# Nanobody mutations at the surface of a DUF2815 domain-containing protein

The nanobody covers a patch of a DUF2815 domain-containing protein where strands present leucine and phenylalanine side chains, bordered by charged loops and a helical segment. All structures and binding effects described here are predicted by computation rather than measured in a laboratory.

Target sequence: MAVNTYTIKNARLLFRNFAGEKDRFGNTARTFCVILPDDAVDDFRTEGFNIKTLKPRDDTEEPLPYIKVKVNFGGRPPKIVSIIGRTRTLLNEQTVGALDFADLERADIALRPYHGRTQAGVEFCSAYLDKGFFTIVEDELEAMYAEDADTEEVPF

Starting nanobody: EVQLVESGGGLVQPGGSLRLSCAASGFTFSTYNMGWFRQAPGQEREFVAWINGKSGTTYYSDSAKGRFTISRDNAKNTVYLQMNSLKPEDTGVYFCAKDVSTSNNMGSFDSWGQGTQVTVSS

Computed backbone of the complex, before any changes:
Amino acid sequence: MAVNTYTIKNARLLFRNFAGEKDRFGNTARTFCVILPDDAVDDFRTEGFNIKTLKPRDDTEEPLPYIKVKVNFGGRPPKIVSIIGRTRTLLNEQTVGALDFADLERADIALRPYHGRTQAGVEFCSAYLDKGFFTIVEDELEAMYAEDADTEEVPF
Amino acid sequence: EVQLVESGGGLVQPGGSLRLSCAASGFTFSTYNMGWFRQAPGQEREFVAWINGKSGTTYYSDSAKGRFTISRDNAKNTVYLQMNSLKPEDTGVYFCAKDVSTSNNMGSFDSWGQGTQVTVSS
């Protein structure tokens, strides 16, 4: 059994649901999607991932291939780190939902495949998050006013 | 409070057209990206279309490209989905969603409408 780990640096994320919020029909799962770099598409297709596309209106632009990624804290939980300025925070299943609404500057992720078979005998490959480092944009306005401590003695 | 209210759904024959509207309030509509999703019972919620607030850049799913058009009217705080050449597989509840992002990157969707039913049957 060969187990590959796929690294995507500076990943562009889509459709984030790290919190696993129940949808209108009661489905829950912690997931997000990631756009595949052009040079990775063939490797991901060969592994058997279900590759979908975003289609831009302008046909002169390239479609953006992407896959769904599952985040599962059972068994071997992923290592998930958020980075704000100089501060690194290890996220767990109670705190990972914060990534859904974060203004992400950068995401570096490692994925592992899971190969399975449906009850109908159809083989499939799912992607699971193995580890991820998520850099969050620091609020410029709050950072500006945090620095105001050096200038609190404003004349006027 | 963010509110999104969809309208324009209904029953239509295959090959027909519908125009969905989503009236938005409670946020600065013109700066935020917006999307349309759909869902039928027993299926996962499915991306349909997305539009950038500032640039107007759009993306579509494979099933929507060429048949559906997302647009917005910032003066009316309204996002639209024009659906043409409707097929039975387009049947579902259509949701308007507010993206947390104001950039060209799709983010997470933090607010959802109640949905409007679209039924395409012969």
């Amino acid at each position: 059994m060969a187990v590959n780990t796929y690294t995507i640096k500076n990943a562009r994320l889509l459709f984030r649901n790290f919190a696993g919020e129940k949808d209108r029909f009661g489905n829950t799962a912690r997931t997000f999607c990631v756009i595949l770099p052009d040079d990775a598409v063939d490797d991901f297709r060969t592994e058997g991932f279900n590759i979908k596309t975003l289609k831009p209106r302008d046909d002169t632009e390239e479609p953006l291939p992407y896959i769904k990624v599952k985040v599962n804290f059972g068994g071997r939980p992923p290592k998930i780190v958020s980075i704000i300025g100089r501060t690194r925070t290890l996220l767990n299943e109670q705190t990972v939902g914060a990534l859904d609404f974060a203004d992400l500057e950068r995401a570096d992720i490692a994925l592992r495949p899971y190969h399975g078979r449906t009850q109908a005998g159809v083989e499939f490959c799912s992607a699971y998050l193995d580890k991820g480092f998520f850099t969050i944009v620091e609020d410029e306005l709050e950072a500006m006013y945090a620095e105001d401590a050096d200038t609190e003695e404003v004349p006027f | 409070e963010v509110q999104l209210v969809e309208s324009g759904g209904g029953l239509v024959q295959p090959g027909g057209s519908l125009r969905l509207s989503c009236a938005a309030s409670g946020f600065t509509f013109s700066t935020y990206n917006m999307g349309w999703f759909r869902q039928a019972p027993g299926q996962e919620r499915e991306f349909v279309a997305w539009i950038n607030g500032k640039s107007g850049t759009t993306y579509y799913s494979d099933s929507a490209k060429g048949r559906f058009t997302i647009s917005r009217d910032n003066a009316k705080n309204t996002v639209y989905l024009q659906m043409n050449s409707l097929k039975p597989e387009d049947t579902g509840v259509y949701f308007c969603a507010k993206d947390v992002s104001t950039s060209n990157n799709m983010g997470s969707f933090d607010s959802w409408g109640q949905g409007t039913q679209v039924t395409v049957s012969s």

Numbering is sequential along each chain and follows no antibody scheme. Each mutant is made from, and compared with, the best design so far, called the incumbent. Mutated positions always belong to the binder.

## T to S at position 31 and M to K at position 106

This double mutant comes out ahead in the prediction and becomes the incumbent. Position 31, in CDR1, has no lasting target contact with either side chain. In CDR3, M106 rests against target L14, F15 and L54, whereas K106 only grazes target L13 and L14. Binder G107 meanwhile gains a backbone-to-backbone hydrogen bond with target F15. That bond may explain the gain, but neither mutation can be credited alone.

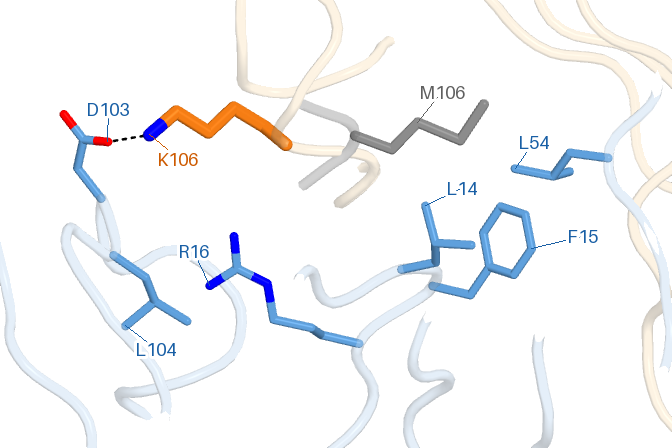
M to K at position 106, with the old side chain gray, the new one orange and target residues, including L14, F15 and L54, blue. The close-ups each come from a single predicted structure, whose polar contacts are dashed; the discussion ignores those that don't recur across predictions.

## S to G at position 108

Predicted affinity is much lower, and S108 stays. This CDR3 serine hydrogen-bonds to target R16 and the backbone of target D100, both of which glycine scarcely reaches. New contacts from binder K106 to target R16 and L104 do not compensate. The missing hydroxyl, and perhaps a more flexible loop, could account for the loss.

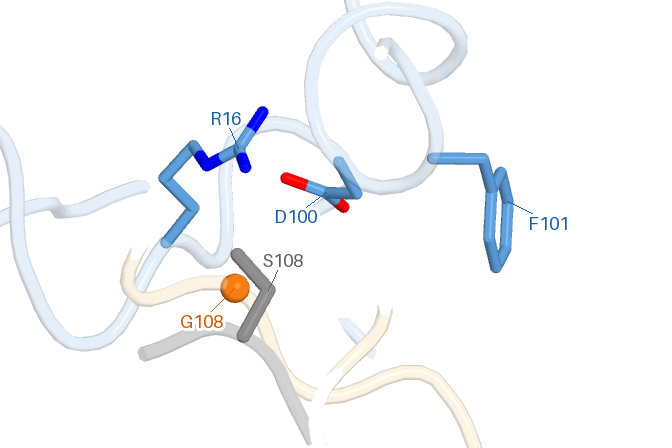
S to G at position 108, with target R16, D100 and F101.

## G to M at position 107

The modelled interaction gets stronger, and M107 is carried forward. It keeps the backbone bond to target F15 and adds side-chain packing against target L14, F15 and L54, the patch originally covered by binder M106. Covering these nonpolar residues probably outweighs the new proximity of two positive charges, binder K106 and target R16.

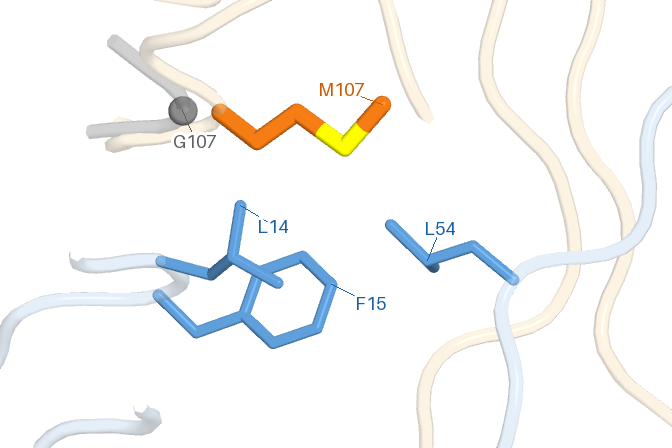
G to M at position 107, with target L14, F15 and L54.

## K to M at position 106

Predicted affinity is essentially unchanged, so K106 remains. In the incumbent, this lysine forms a salt bridge with target D103 but lies near target R16. Methionine gives up both the attraction and the repulsion and leans against R16, an exchange that appears to balance.

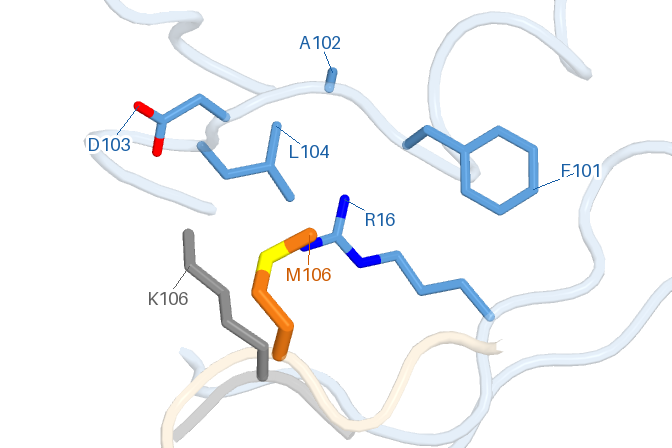
K to M at position 106, with target R16, F101 and D103.

## M to V at position 107

The result is a large predicted loss, and M107 is retained. Valine preserves the backbone bond and the contacts with target L14 and F15, but no longer reaches target L54. Binder K106 also moves clear of target R16, without rescuing the mutant. Methionine's length and flexibility seem to suit this patch better than a short, branched side chain.

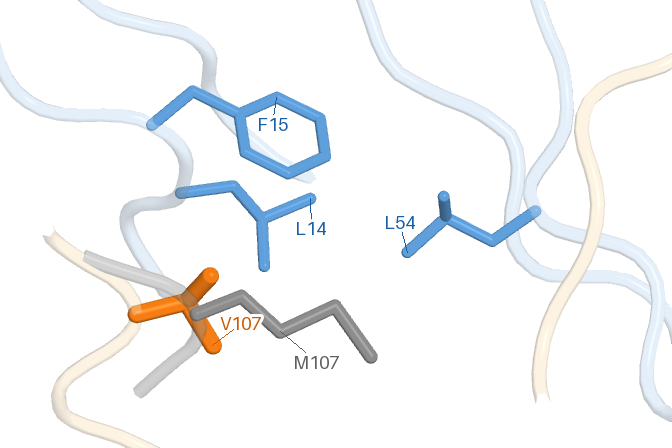
M to V at position 107, with target L14, F15 and L54.

## T to R at position 57

This mutation brings a predicted gain and enters the incumbent. The CDR2 threonine makes no persistent target contact, while arginine forms a salt bridge with E61 in a target loop. The long, positive side chain likely helps by extending the interface to this acidic residue.

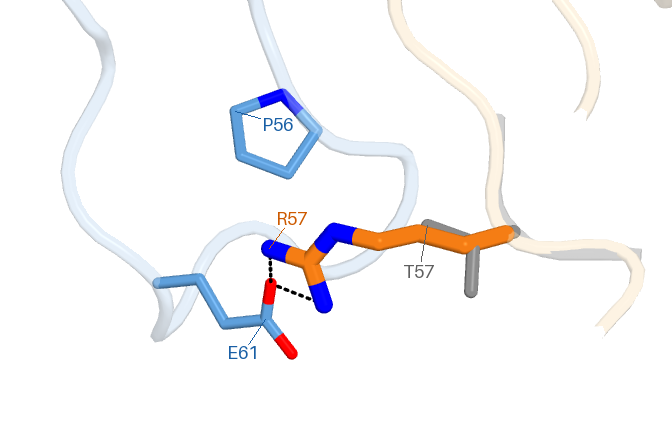
T to R at position 57, with target P56 and E61.

## R to E at position 57 and Y to W at position 59

The pair comes out behind in the prediction and is dropped. Binder E57 replaces the salt bridge with a negative charge beside target E61. Binder W59 touches the same target residues as tyrosine: L54, K55, P56 and L64. Charge repulsion is a plausible cause, although the two effects are not separated.

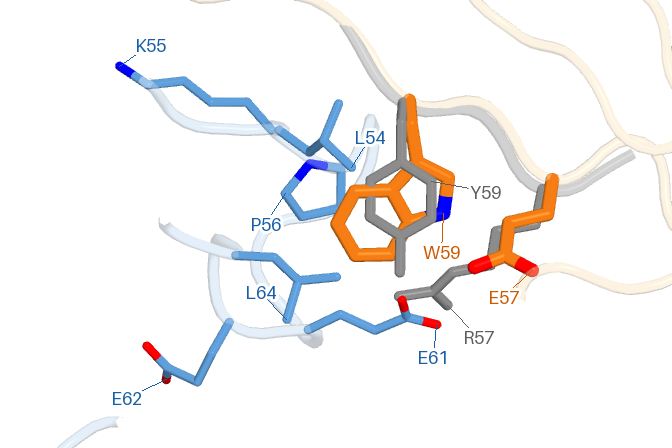
R to E at position 57 and Y to W at position 59, with target L54, K55, P56, E61 and L64.

## Y to Q at position 59 and M to E at position 107

The modelled interaction gets far weaker, and neither mutation is kept. In the incumbent, Y59 and M107 both cover nonpolar target surface, including L54. Neither replacement can be placed reliably, so their contacts are unknown. Polar or charged groups are probably ill suited to that surface, but each mutation's share is unresolved.

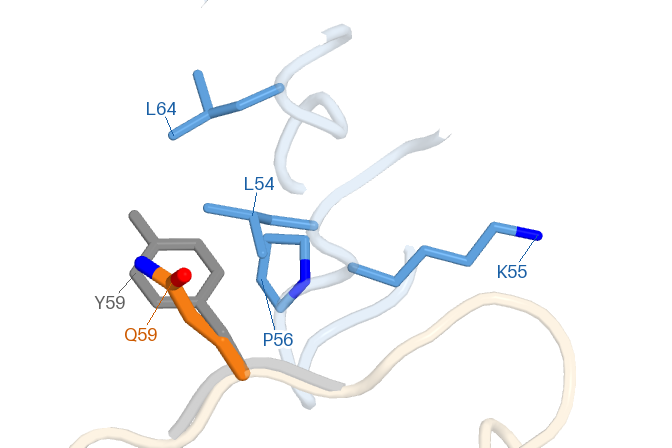
Y to Q at position 59, laid onto the incumbent's pose, with target L54, K55, P56 and L64.

## F to N at position 109

This mutant falls far behind in the prediction, leaving F109 in place. The CDR3 phenylalanine lies against target F15, whereas asparagine finds no stable partner on the target. Binder Y59 also loses touch with target L64, suggesting that removing the ring disturbs the fit beyond its own site.

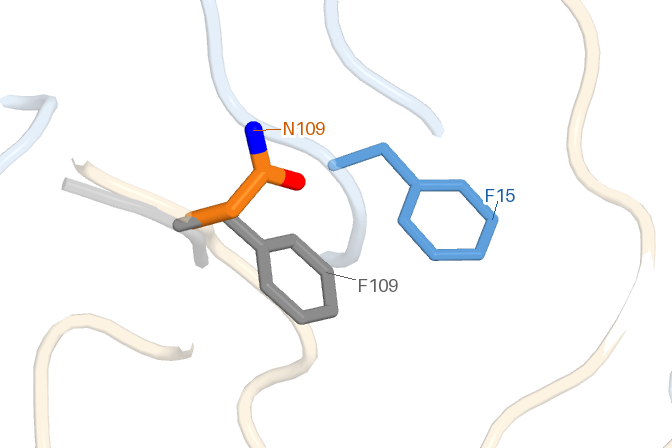
F to N at position 109, with target F15.

## N to D at position 105

There is no clear predicted gain or loss, and N105 stays. Neither side chain at this CDR3 position consistently engages the target, which may be why the added charge matters little.

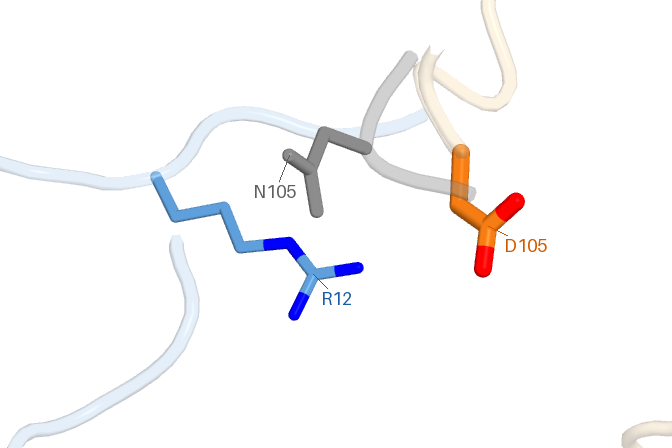
N to D at position 105, with target R12.

## F to Y at position 109

Predicted affinity is lower, so the incumbent stands. Tyrosine meets target F15 as phenylalanine does, and the contacts do not explain the difference. One possibility is that its hydroxyl is poorly accommodated in nonpolar surroundings.

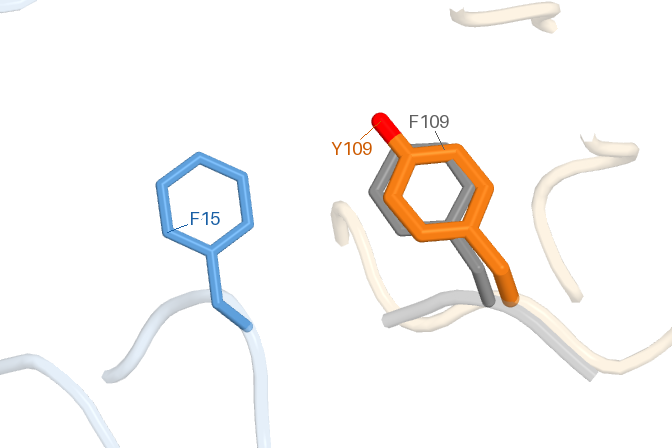
F to Y at position 109, with target F15.

## R to Y at position 57

The mutant comes out about level in the prediction, and binder R57 is kept. Tyrosine lies against target E61 and hydrogen-bonds to it, replacing the salt bridge. A neutral hydrogen-bond donor can apparently serve this glutamate about as well as a positive charge.

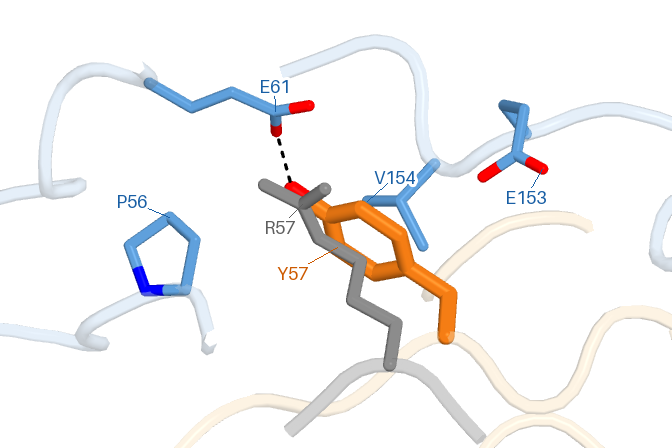
R to Y at position 57, with target P56 and E61.

## Y to K at position 59 and S to E at position 108

Together these give a large predicted loss and are discarded. The model yields no dependable placement for either new side chain. Lysine removes the ring that covers target L54, K55, P56 and L64, while a charged glutamate cannot donate serine's hydrogen bond to the backbone of target D100. Either change, or both, could be responsible.

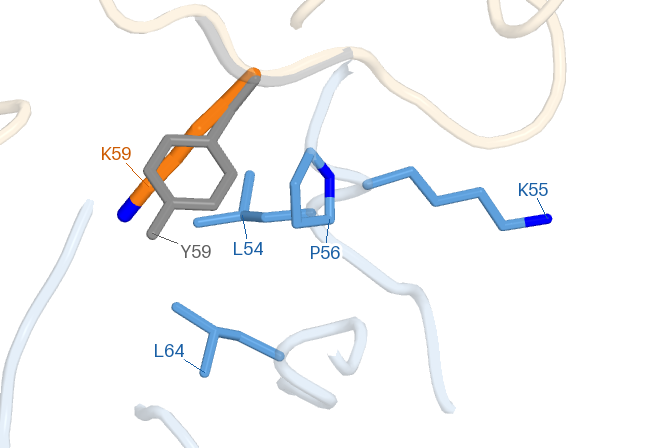
Y to K at position 59, laid onto the incumbent's pose, with target L54, K55, P56 and L64.

## Y to A at position 59

The modelled interaction gets weaker, and Y59 remains. Alanine only brushes target K55 and P56 and loses target L54 and L64 altogether. This single mutation supports the inference that the broad face of the CDR2 tyrosine provides useful packing.

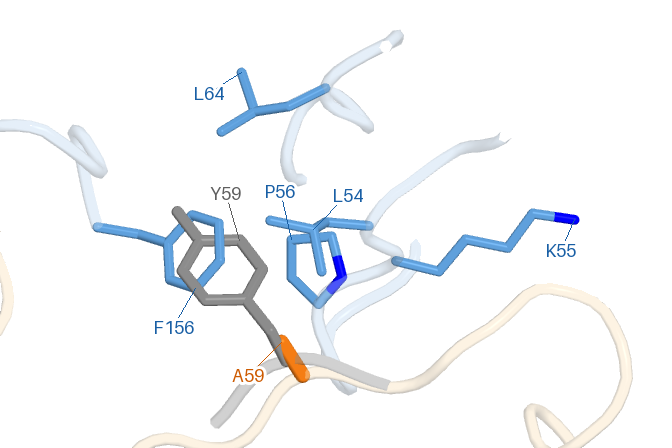
Y to A at position 59, with target L54, K55, P56 and L64.

## K to S at position 106

A predicted loss follows, so lysine is retained. Serine gives up the salt bridge with target D103 and makes only glancing contact with target L13, L14 and R16. Since methionine loses the same bridge at no evident cost, the likely problem is that serine offers little in its place.

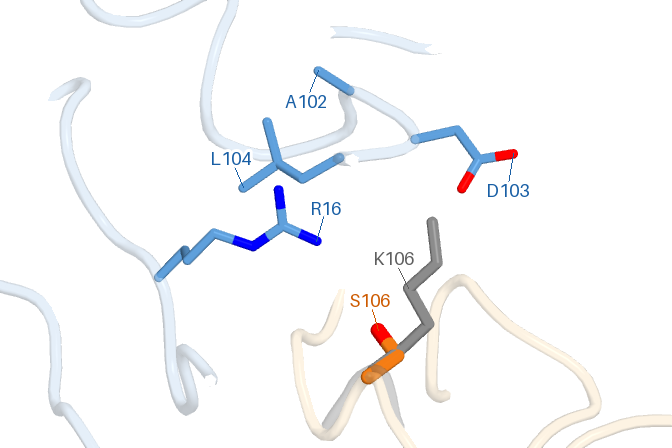
K to S at position 106, with target R16, D103 and L104.

## V to S at position 100

Predicted affinity holds roughly steady, and binder V100 stays. Both side chains at this CDR3 position sit against F101 in the target helix. In the mutant, binder K106 also hydrogen-bonds to that residue's backbone and binder S108 rests against it, perhaps offsetting serine's smaller nonpolar surface.

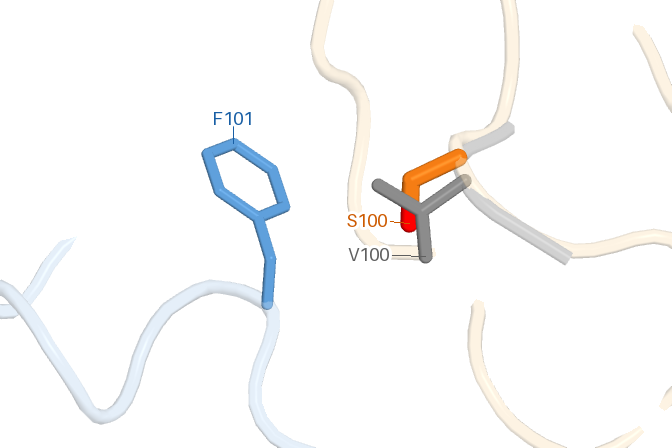
V to S at position 100, with target F101.

## K to W at position 106

The modelled interaction is about as strong as before, and the incumbent is unchanged. Tryptophan trades the salt bridge with target D103 for nonpolar contacts with target L14, I35, L54 and L64. Binder N105 gains hydrogen bonds to target R16, D103 and the backbone of L104. These additional contacts bring no clear predicted gain, possibly because rearranging the loop has a cost.

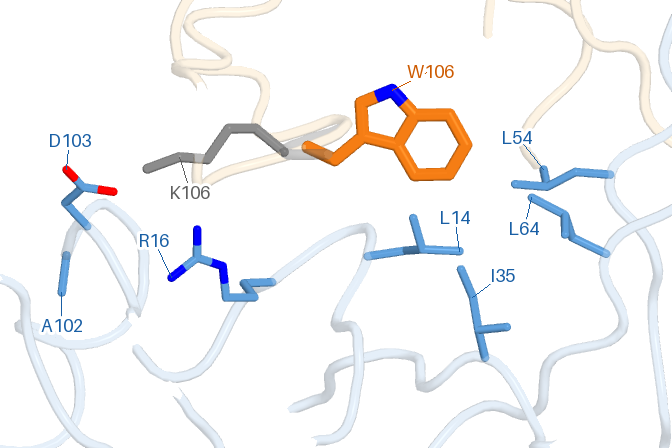
K to W at position 106, with target L14, I35, L54, L64 and D103.

## The resulting design and the target's preferences

The best design carries T to S at position 31, T to R at position 57, M to K at position 106 and G to M at position 107. Its predicted affinity is much higher than the starting nanobody's, and its interface is modelled with confidence.

Final nanobody: EVQLVESGGGLVQPGGSLRLSCAASGFTFSSYNMGWFRQAPGQEREFVAWINGKSGRTYYSDSAKGRFTISRDNAKNTVYLQMNSLKPEDTGVYFCAKDVSTSNNKMSFDSWGQGTQVTVSS

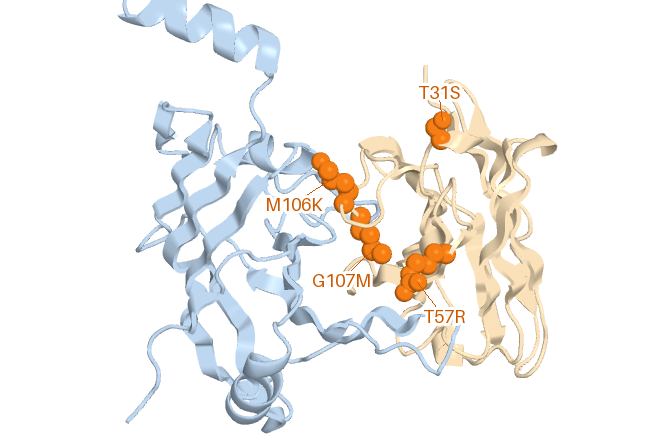
The whole final complex, with the target pale blue, the binder pale orange and side chains that differ from the start as orange spheres.

The predictions favor nonpolar cover for the target strands: a long, flexible methionine at binder position 107 spanning target L14, F15 and L54, phenylalanine at 109 against target F15, and tyrosine at 59 reaching target L54 and L64. The framework adds contacts that no mutant tests, including binder F37 and F47 on target F15, and salt bridges from binder E44, D62 and K65 to target K68, K55 and D59, respectively.

Around this core, they favor serine at binder position 108 for the backbone of target D100, and arginine or tyrosine at 57 for target E61. With M107 present, binder position 106 accepts lysine, methionine or tryptophan, while 100 tolerates serine and 105 aspartate.

The predictions disfavor short side chains at binder positions 59, 106 and 107, glycine at 108, and asparagine or tyrosine at 109. Acidic residues at 57, 107 and 108, and glutamine or lysine at 59, also look best avoided, although that evidence comes only from double mutants.